User: I want to learn what makes a binder better against tubulin-specific chaperone A from *Paramecium*, a small helical protein. Its family helps handle beta-tubulin during tubulin folding. The sequence may be only one domain of it.
Target: MAEAPLEKKIKVLMAASKRIQKEYLAYKNEIQLFENAIQGIEDNEENALKLKKQNELLVESKSMLPNTFQRLEEINQKLIDQVVELGMMNEELTEQAQQCIDQTQLFLNQINPAMI
The binder is a nanobody, numbered sequentially along the chain shown.
Starting design: DVQLVESGGGSVQAGGSLRLSCAASGKLSEFYLMGWFRQAPGKEREGVAAGYVTSSKTYYADSVKGRFTVSLDNAENTVYLQMNSLKPEDTALYYCAASKRILGNAFKPEKWDYWGQGTQVTVSS

Folding the sequences together gives this model.
Amino acid sequence: MAEAPLEKKIKVLMAASKRIQKEYLAYKNEIQLFENAIQGIEDNEENALKLKKQNELLVESKSMLPNTFQRLEEINQKLIDQVVELGMMNEELTEQAQQCIDQTQLFLNQINPAMI
Amino acid sequence: DVQLVESGGGSVQAGGSLRLSCAASGKLSEFYLMGWFRQAPGKEREGVAAGYVTSSKTYYADSVKGRFTVSLDNAENTVYLQMNSLKPEDTALYYCAASKRILGNAFKPEKWDYWGQGTQVTVSS
């Protein structure tokens, strides 16, 4: 049977949640790498341009975190709405989506500054 | 912790009506589904009706379709079961249930996490 449009949308949203979580973690890792690199550069005139460039990269990476967090919240809410709309038409997909919803909410709770 | 308290049970003659209520100690928005189950003596607990908290979707057992209506009042944190055209076969202990999970099959009792104590409905012939 060809996949129903609603079921396809749900699978796309589950994949999007996983991708956005990886993006968030990549930015977090990138931030750590830039912080480590900055710590390893002696603060003197010879290194002034290098330090400036590294700090600019650090600030840029940090600026991506709030938007990525918001995108994940929005994707998870869309996923919830679509699974409710699916109703009881596909028990297996509903179970898979519920597992994704729960895992995403746990991830969001762990990275939410207001919850720490 | 979440508590569910049923009320509105009683005795009626066949053809009569009853309205069951289930008050939740928290907000209904904590749940995806609310539902009603029933258990007659010597029988397994069976699903009667269920509704999504955030949508108009409702589900009924075949034996009660057209006679029973589940509804939710988010402002009062209460779910109702309006039972019309009651039959002696509807005699049972009726339970309110709630789920924090989206269920693909709402009539599997083992999938529900929160249960009330039950209210008795007796329909005499």
């Amino acid at each position: 049977m060809a996949e129903a449009p609603l079921e396809k949308k749900i699978k796309v949203l589950m994949a999007a949640s996983k991708r956005i979580q990886k993006e968030y973690l990549a930015y977090k890792n990138e931030i750590q790498l830039f912080e480590n690199a900055i710590q390893g550069i002696e603060d003197n005139e010879e290194n002034a341009l290098k330090l400036k460039k590294q700090n600019e990269l650090l600030v840029e990476s940090k600026s991506m975190l709030p938007n990525t967090f918001q995108r994940l919240e929005e994707i998870n809410q869309k996923l919830i709405d679509q699974v409710v709309e699916l109703g009881m038409m596909n028990e297996e997909l509903t179970e898979q989506a519920q597992q994704c919803i729960d895992q995403t909410q746990l991830f969001l709770n762990q990275i939410n500054p207001a919850m720490i | 912790d979440v508590q569910l308290v049923e009320s509105g049970g009683g005795s009626v003659q066949a053809g009569g009506s009853l309205r069951l209520s289930c008050a939740a100690s928290g907000k209904l928005s904590e749940f995806y589904l609310m539902g009603w189950f029933r258990q007659a003596p010597g029988k397994e607990r069976e699903g009667v009706a269920a509704g999504y908290v955030t949508s108009s979707k409702t589900y009924y057992a075949d034996s009660v379709k057209g006679r029973f209506t589940v509804s939710l009042d988010n402002a009062e944190n209460t779910v109702y079961l309006q039972m019309n055209s009651l039959k002696p076969e509807d005699t049972a202990l009726y339970y309110c249930a709630a789920s924090k999970r989206i269920l693909g099959n709402a009539f599997k009792p083992e999938k529900w996490d929160y249960w009330g104590q039950g209210t008795q409905v007796t329909v005499s012939s």
Which part of the target does it face?

Advisor: It faces a helical surface interrupted by a short loop at G87 and M88 of the target. The site mixes greasy residues (I80, V83, V84, M88, I101) with acidic ones (E85, E91, E95, D102). In the starting model, the binder's CDR2 places Y52 against V84, K57 against E85 and Y59 against M88. From CDR3, R101 lies along Q98, I102 sits against V83 and T94 while its backbone hydrogen-bonds to Q98, A106 meets M88, and K108 forms a salt bridge with E91. Structures and outcomes alike are computed, not measured: every verdict on binding is derived from how the interface of a predicted structure scores.

User: Start with G104D in CDR3. Is this candidate predicted to be better, worse or the same as the baseline for binding the target?

Advisor: Worse, by prediction. G104 has only slight contact with the target's M88, E91 and T94. The model of D104 is too uncertain to show what replaces that. One plausible problem is a negative charge arriving beside the acidic E91. The baseline keeps G104.

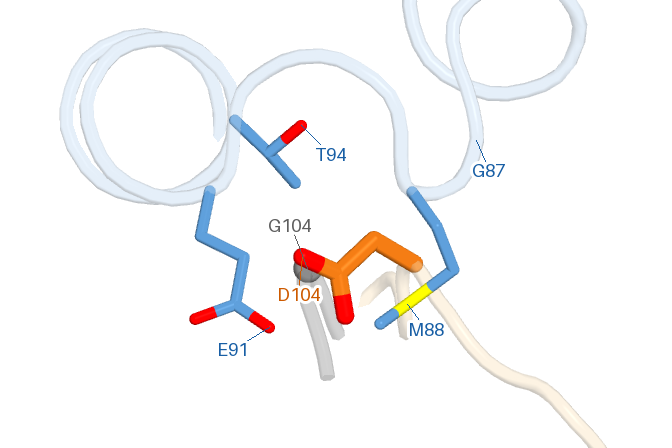
G104D, with the old side chain in gray, the new one in orange and the target's G87, M88, E91 and T94 in blue. Only one of the repeated predictions is pictured each time, with dashes for its possible hydrogen bonds; the text goes by what most predictions agree on, which may be fewer bonds.

User: Would swapping the baseline for the G104N candidate improve the predicted hit?

Advisor: No, a predicted setback. Asparagine is close to aspartate in size but carries no charge, so charge repulsion cannot be the whole story at 104. Any side chain at all may be awkward here, though this model is also too uncertain to read contacts from. G104 stays.

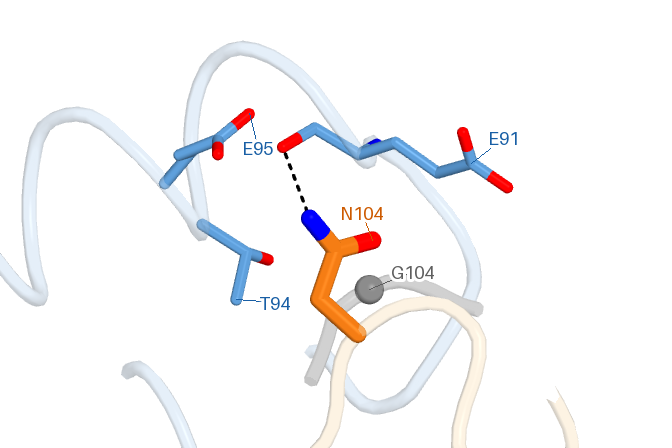
G104N, drawn with the target's E91, T94 and E95.

User: Now CDR1. What is the effect of L33F on the binder's predicted affinity?

Advisor: Predicted affinity decreases. In the baseline, L33 makes no steady contact with the target, so no lost contact explains the drop. The F33 complex isn't modelled reliably either. Phenylalanine is bulkier than leucine and may disturb its surroundings, but that is only an inference. L33 stays.

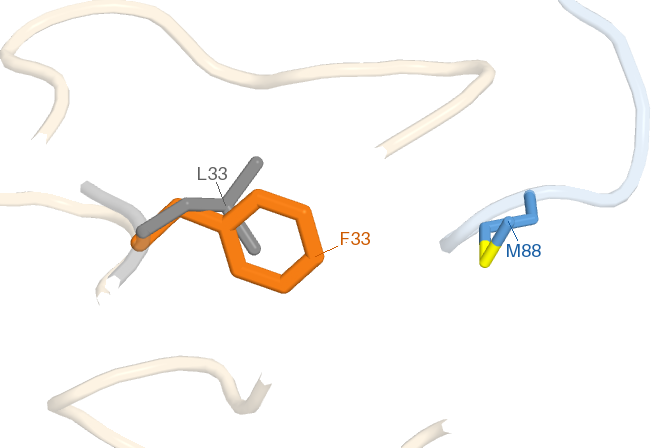
L33F, drawn with the target's M88.

User: Back to CDR3: what is the expected effect of R101K on binding?

Advisor: It is expected to enhance binding, so K101 enters the baseline. Both side chains lie along the target's Q98, but the modelled lysine also forms a salt bridge with D102, a natural pairing of opposite charges. Nearby, the binder's K111 gains a salt bridge with E95, and I102 trades its contact with T94 for one with V84. The added charge pairing probably helps.

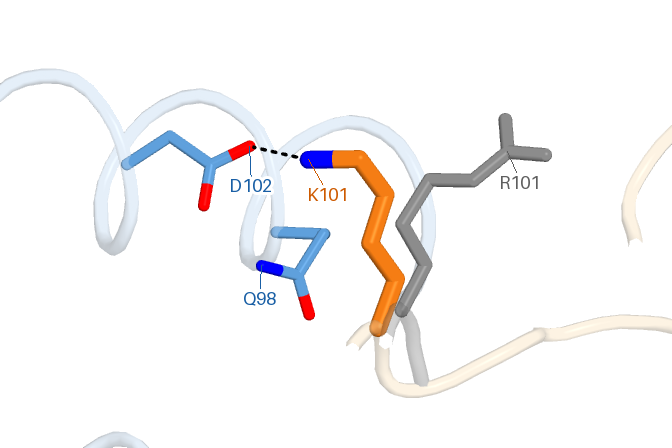
R101K, drawn with the target's Q98 and D102.

User: Is the F31Y candidate, in CDR1, predicted to be better, worse or the same as this new baseline?

Advisor: About the same. Neither F31 nor Y31 makes a steady contact with the target, so the substitution adds a hydroxyl group away from the modelled interface. That fits the flat result. The baseline keeps F31.

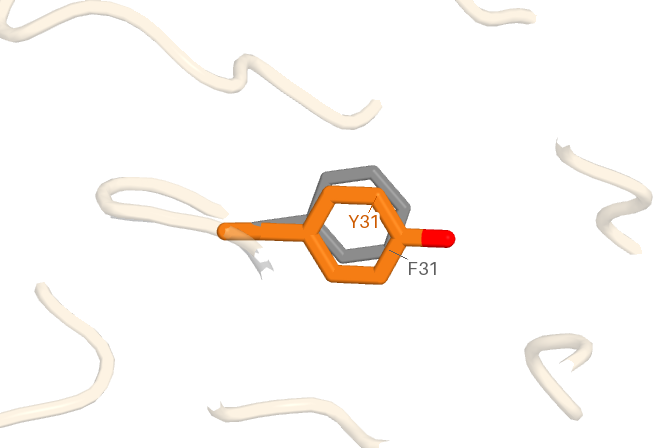
F31Y in CDR1, with no target residue close enough to be drawn.

User: Would swapping the baseline for I102L improve the predicted hit?

Advisor: Yes, a large predicted improvement, and L102 is carried forward. The side chain still sits against the target's I80 and V83, though it gives up V84, and the backbone hydrogen bond to Q98 remains. Elsewhere, the binder's Y52 now reaches G87 and M88. Leucine and isoleucine are equally greasy and differ only in shape, so leucine's shape may suit this pocket better. The contacts alone don't account for so large a gain.

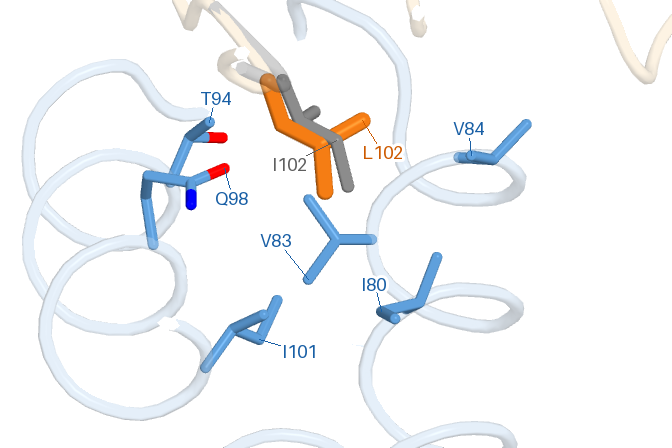
I102L, drawn with the target's I80, V83, V84, T94, Q98 and I101.

User: If a greasy residue suits 102, what does the larger L102F do to predicted affinity?

Advisor: Predicted affinity decreases sharply. F102 keeps the backbone hydrogen bond to Q98 and touches more of the target than L102 does, adding V84 and I101 to I80 and V83. More contact is therefore not enough. The flat, bulky ring may fit at a cost the contacts don't show. L102 stays.

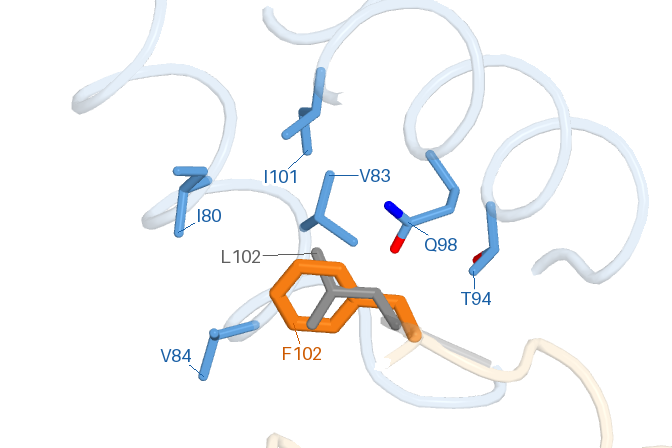
L102F, drawn with the target's I80, V83, V84, T94, Q98 and I101.

User: Next is a pair, Y32I/L103I, in CDR1 and CDR3. What is its expected effect on binding?

Advisor: It is expected to enhance binding, and both substitutions join the baseline. I32 covers the target's I80 much as Y32 did, now with a purely greasy side chain against a greasy residue. I103 keeps the same slight contact with M88 and T94. Around them, the binder's K57 gains G87, while L102 gains Q98 and loses I80. The pair was modelled together, so the gain can't be assigned to either one.

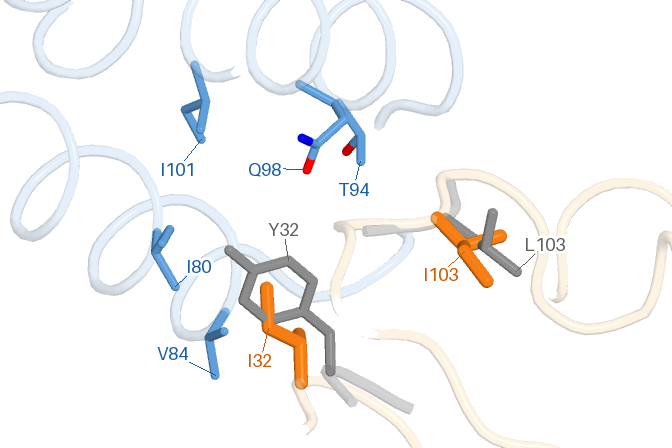
Y32I/L103I, drawn with the target's I80, V84, T94, Q98 and I101.

User: Is the Y59W/K101M candidate predicted to be better, worse or the same as the baseline?

Advisor: Much worse. In the baseline, the side chain of Y59 hydrogen-bonds to the backbone of the target's M88 and rests against that residue. W59 keeps the packing but loses the hydrogen bond. M101 still lies along Q98 but, having no charge, loses the salt bridge with D102. Either loss could matter, and this pair can't separate them. Y59 and K101 stay.

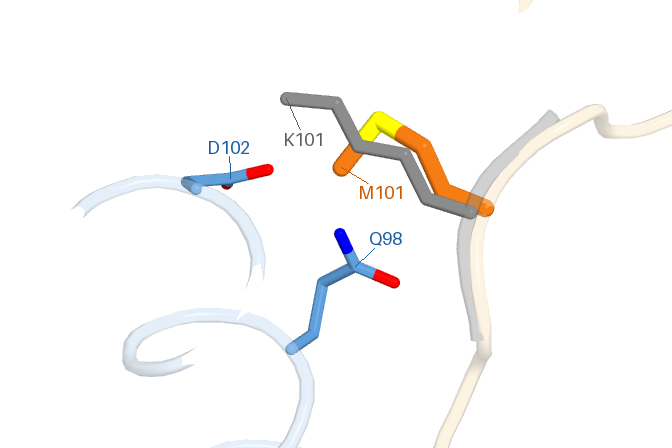
The K101M part of Y59W/K101M, drawn with the target's Q98 and D102.

User: What if the charge at 101 is kept? Would K101R improve the predicted hit?

Advisor: No, it's a lateral change. R101 still lies along the target's Q98 and still pairs with D102. With the positive charge and both contacts preserved, a flat prediction makes sense. The baseline keeps K101.

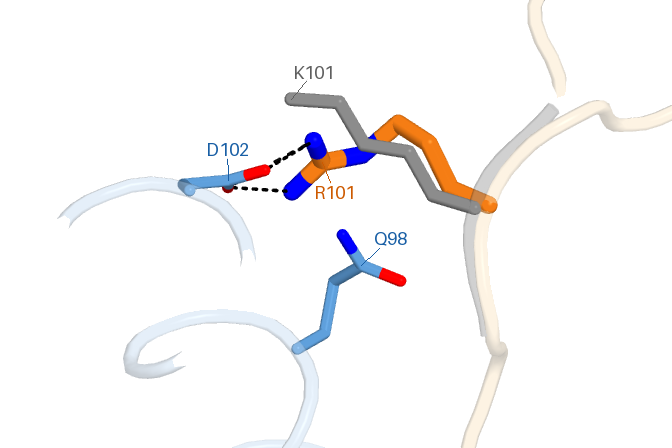
K101R, drawn with the target's Q98 and D102.

User: Return to 104 with something large. What does G104Y do to predicted affinity?

Advisor: It lowers it sharply. Y104 packs against M88, M89, N90, E91 and T94 of the target, far more than glycine touches. Yet the binder's K108 loses its salt bridge with E91, K111 loses its own with E95, and N105 comes away from E91. The bulky ring probably displaces those neighbors. G104 stays.

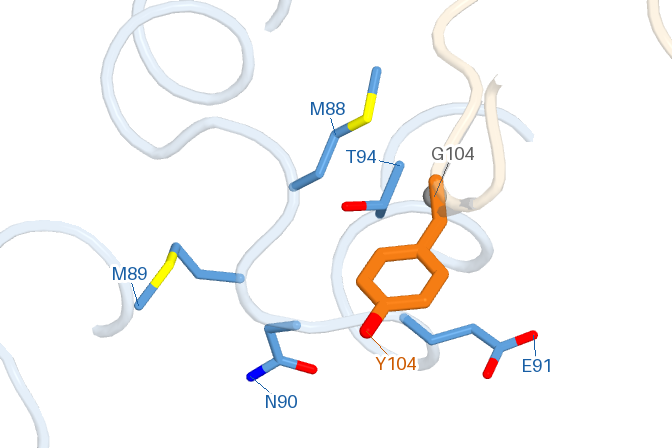
G104Y, drawn with the target's M88, M89, N90, E91 and T94.

User: And a small side chain there, paired with a second substitution: what is the expected effect of G104S/K108N?

Advisor: It is expected to diminish binding. S104 gains packing on the target's E91 and T94 and a hydrogen bond to E95. But N108 is uncharged and makes no steady contact, so the salt bridge between K108 and E91 is gone, and the one between K111 and E95 disappears too. Lost charge pairing probably outweighs the serine's gains, though the two substitutions can't be judged apart. The baseline is unchanged.

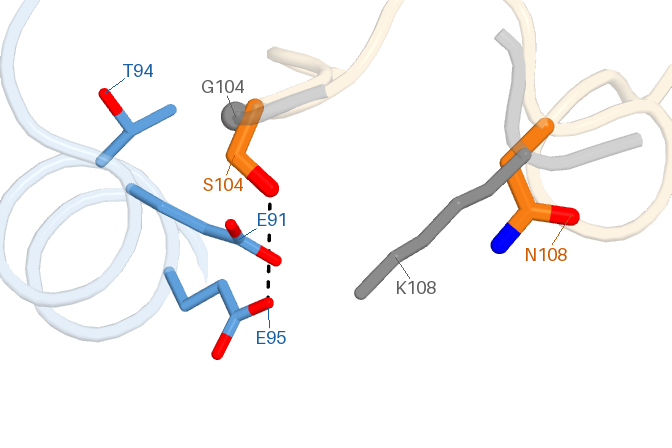
G104S/K108N, drawn with the target's E91, T94 and E95.

User: Is L33I/Y52G, in CDR1 and CDR2, predicted to be better, worse or the same as the baseline?

Advisor: Much worse. L33 now rests on the target's M88 in the baseline, and I33 loses that contact. Y52 covers V84 and G87, while G52, with no side chain, leaves only a slight touch on V84. CDR2 shifts its other contacts as well: K57 loses its hydrogen bond to the backbone of E85, and that of Y59 moves from M88 to V84. Removing a large aromatic probably hurts, but the share due to L33I is unknown. L33 and Y52 stay.

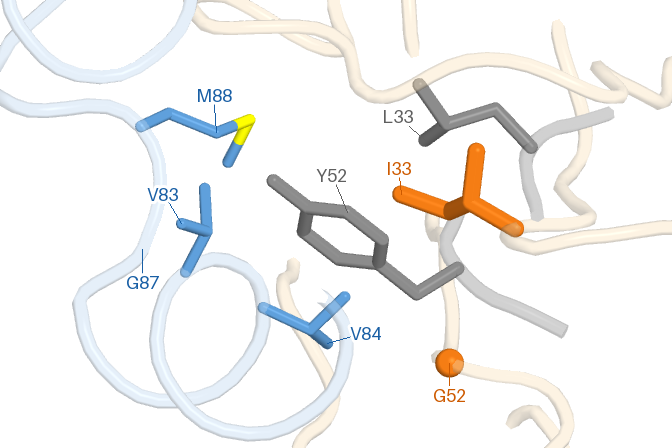
L33I/Y52G, drawn with the target's V83, V84, G87 and M88.

User: The baseline has changed since L102F was first considered. Would that substitution improve the predicted hit now?

Advisor: No, it is again a large predicted setback. F102 still gathers extra contacts, with I80, V84 and I101 of the target, and keeps the backbone hydrogen bond to Q98. This time I32 loses I80, K57 loses G87 and K111 loses its salt bridge with E95. The larger ring may be gaining its contacts at the neighbors' expense. L102 stays.

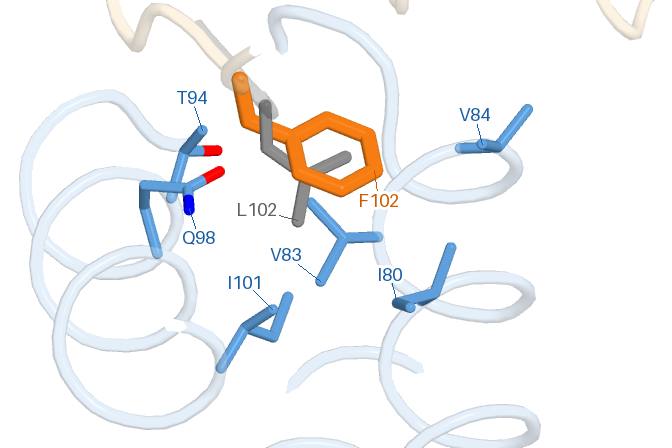
L102F in the newer baseline, drawn with the target's I80, V83, V84, T94, Q98 and I101.

User: What does Y59L, on its own in CDR2, do to predicted affinity?

Advisor: Predicted affinity decreases. L59 still packs on the target's M88, but leucine has no polar group to replace the tyrosine's hydrogen bond to the M88 backbone. L33 also loses M88, and Y52 loses G87. The missing hydrogen bond is a likely contributor. Y59 stays.

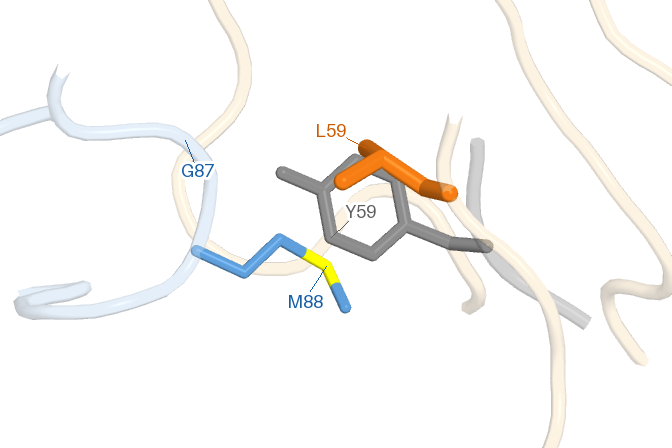
Y59L, drawn with the target's G87 and M88.

User: Finally, what is the expected effect of Y52F/T54D, both in CDR2?

Advisor: It is expected to diminish binding. F52 keeps V84 and G87 of the target and adds M88, so lost packing at 52 isn't the explanation. T54 barely meets V84, and D54 has no steady contact. A new negative charge may suit this acidic surface poorly, but the pair doesn't show which substitution is responsible. Y52 and T54 stay.

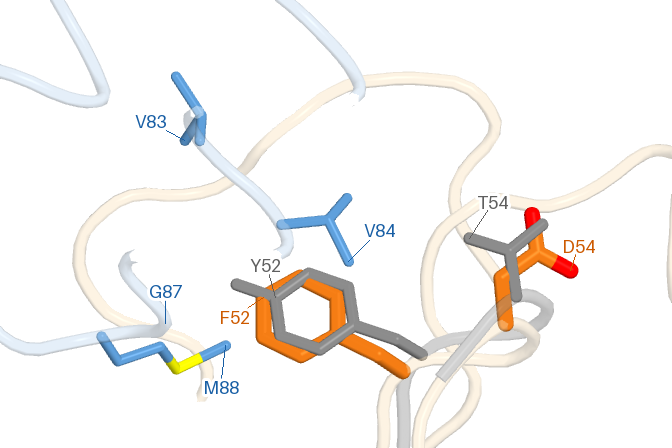
Y52F/T54D, drawn with the target's V83, V84, G87 and M88.

User: So which design comes out on top?

Advisor: The last baseline, which carries Y32I, R101K, I102L and L103I and is predicted to be far better than the start.
Final design: DVQLVESGGGSVQAGGSLRLSCAASGKLSEFILMGWFRQAPGKEREGVAAGYVTSSKTYYADSVKGRFTVSLDNAENTVYLQMNSLKPEDTALYYCAASKKLIGNAFKPEKWDYWGQGTQVTVSS

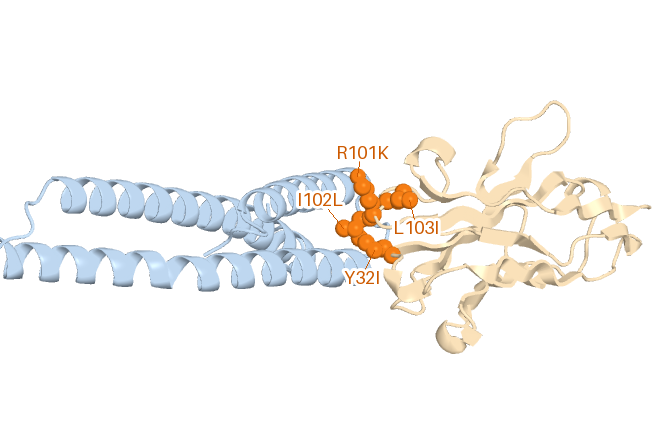
The whole complex, with the target in pale blue, the binder in pale orange and the side chains that differ from the start as orange spheres.

User: What does this target want from a binder?

Advisor: The predictions favor greasy side chains of the right shape over the target's helices, with positive charges around them. At 102, leucine is favored over isoleucine, and phenylalanine fares badly in both baselines despite touching more. I32 covers I80, but its benefit is known only together with I103.

At 101, a long, positively charged side chain is favored, to lie along Q98 and pair with D102. Lysine beats arginine in the starting design, but the two are level later. K108 and K111 pair with E91 and E95, and candidates that lose those salt bridges do worse, always alongside other changes.

In CDR2, tyrosine is favored at 59, for both its packing and its hydrogen bond at M88. Y52 covers V84 and G87, though its replacements were only modelled in pairs. K57 also serves E85 and G87, but no substitution probes it.

Keep glycine at 104: aspartate, asparagine and tyrosine all do worse there, as does serine paired with K108N. Keep leucine at 33, where phenylalanine does worse and isoleucine is known only beside Y52G. Above all, avoid buying extra contact with bulk, or giving up positive charges that face this acidic surface.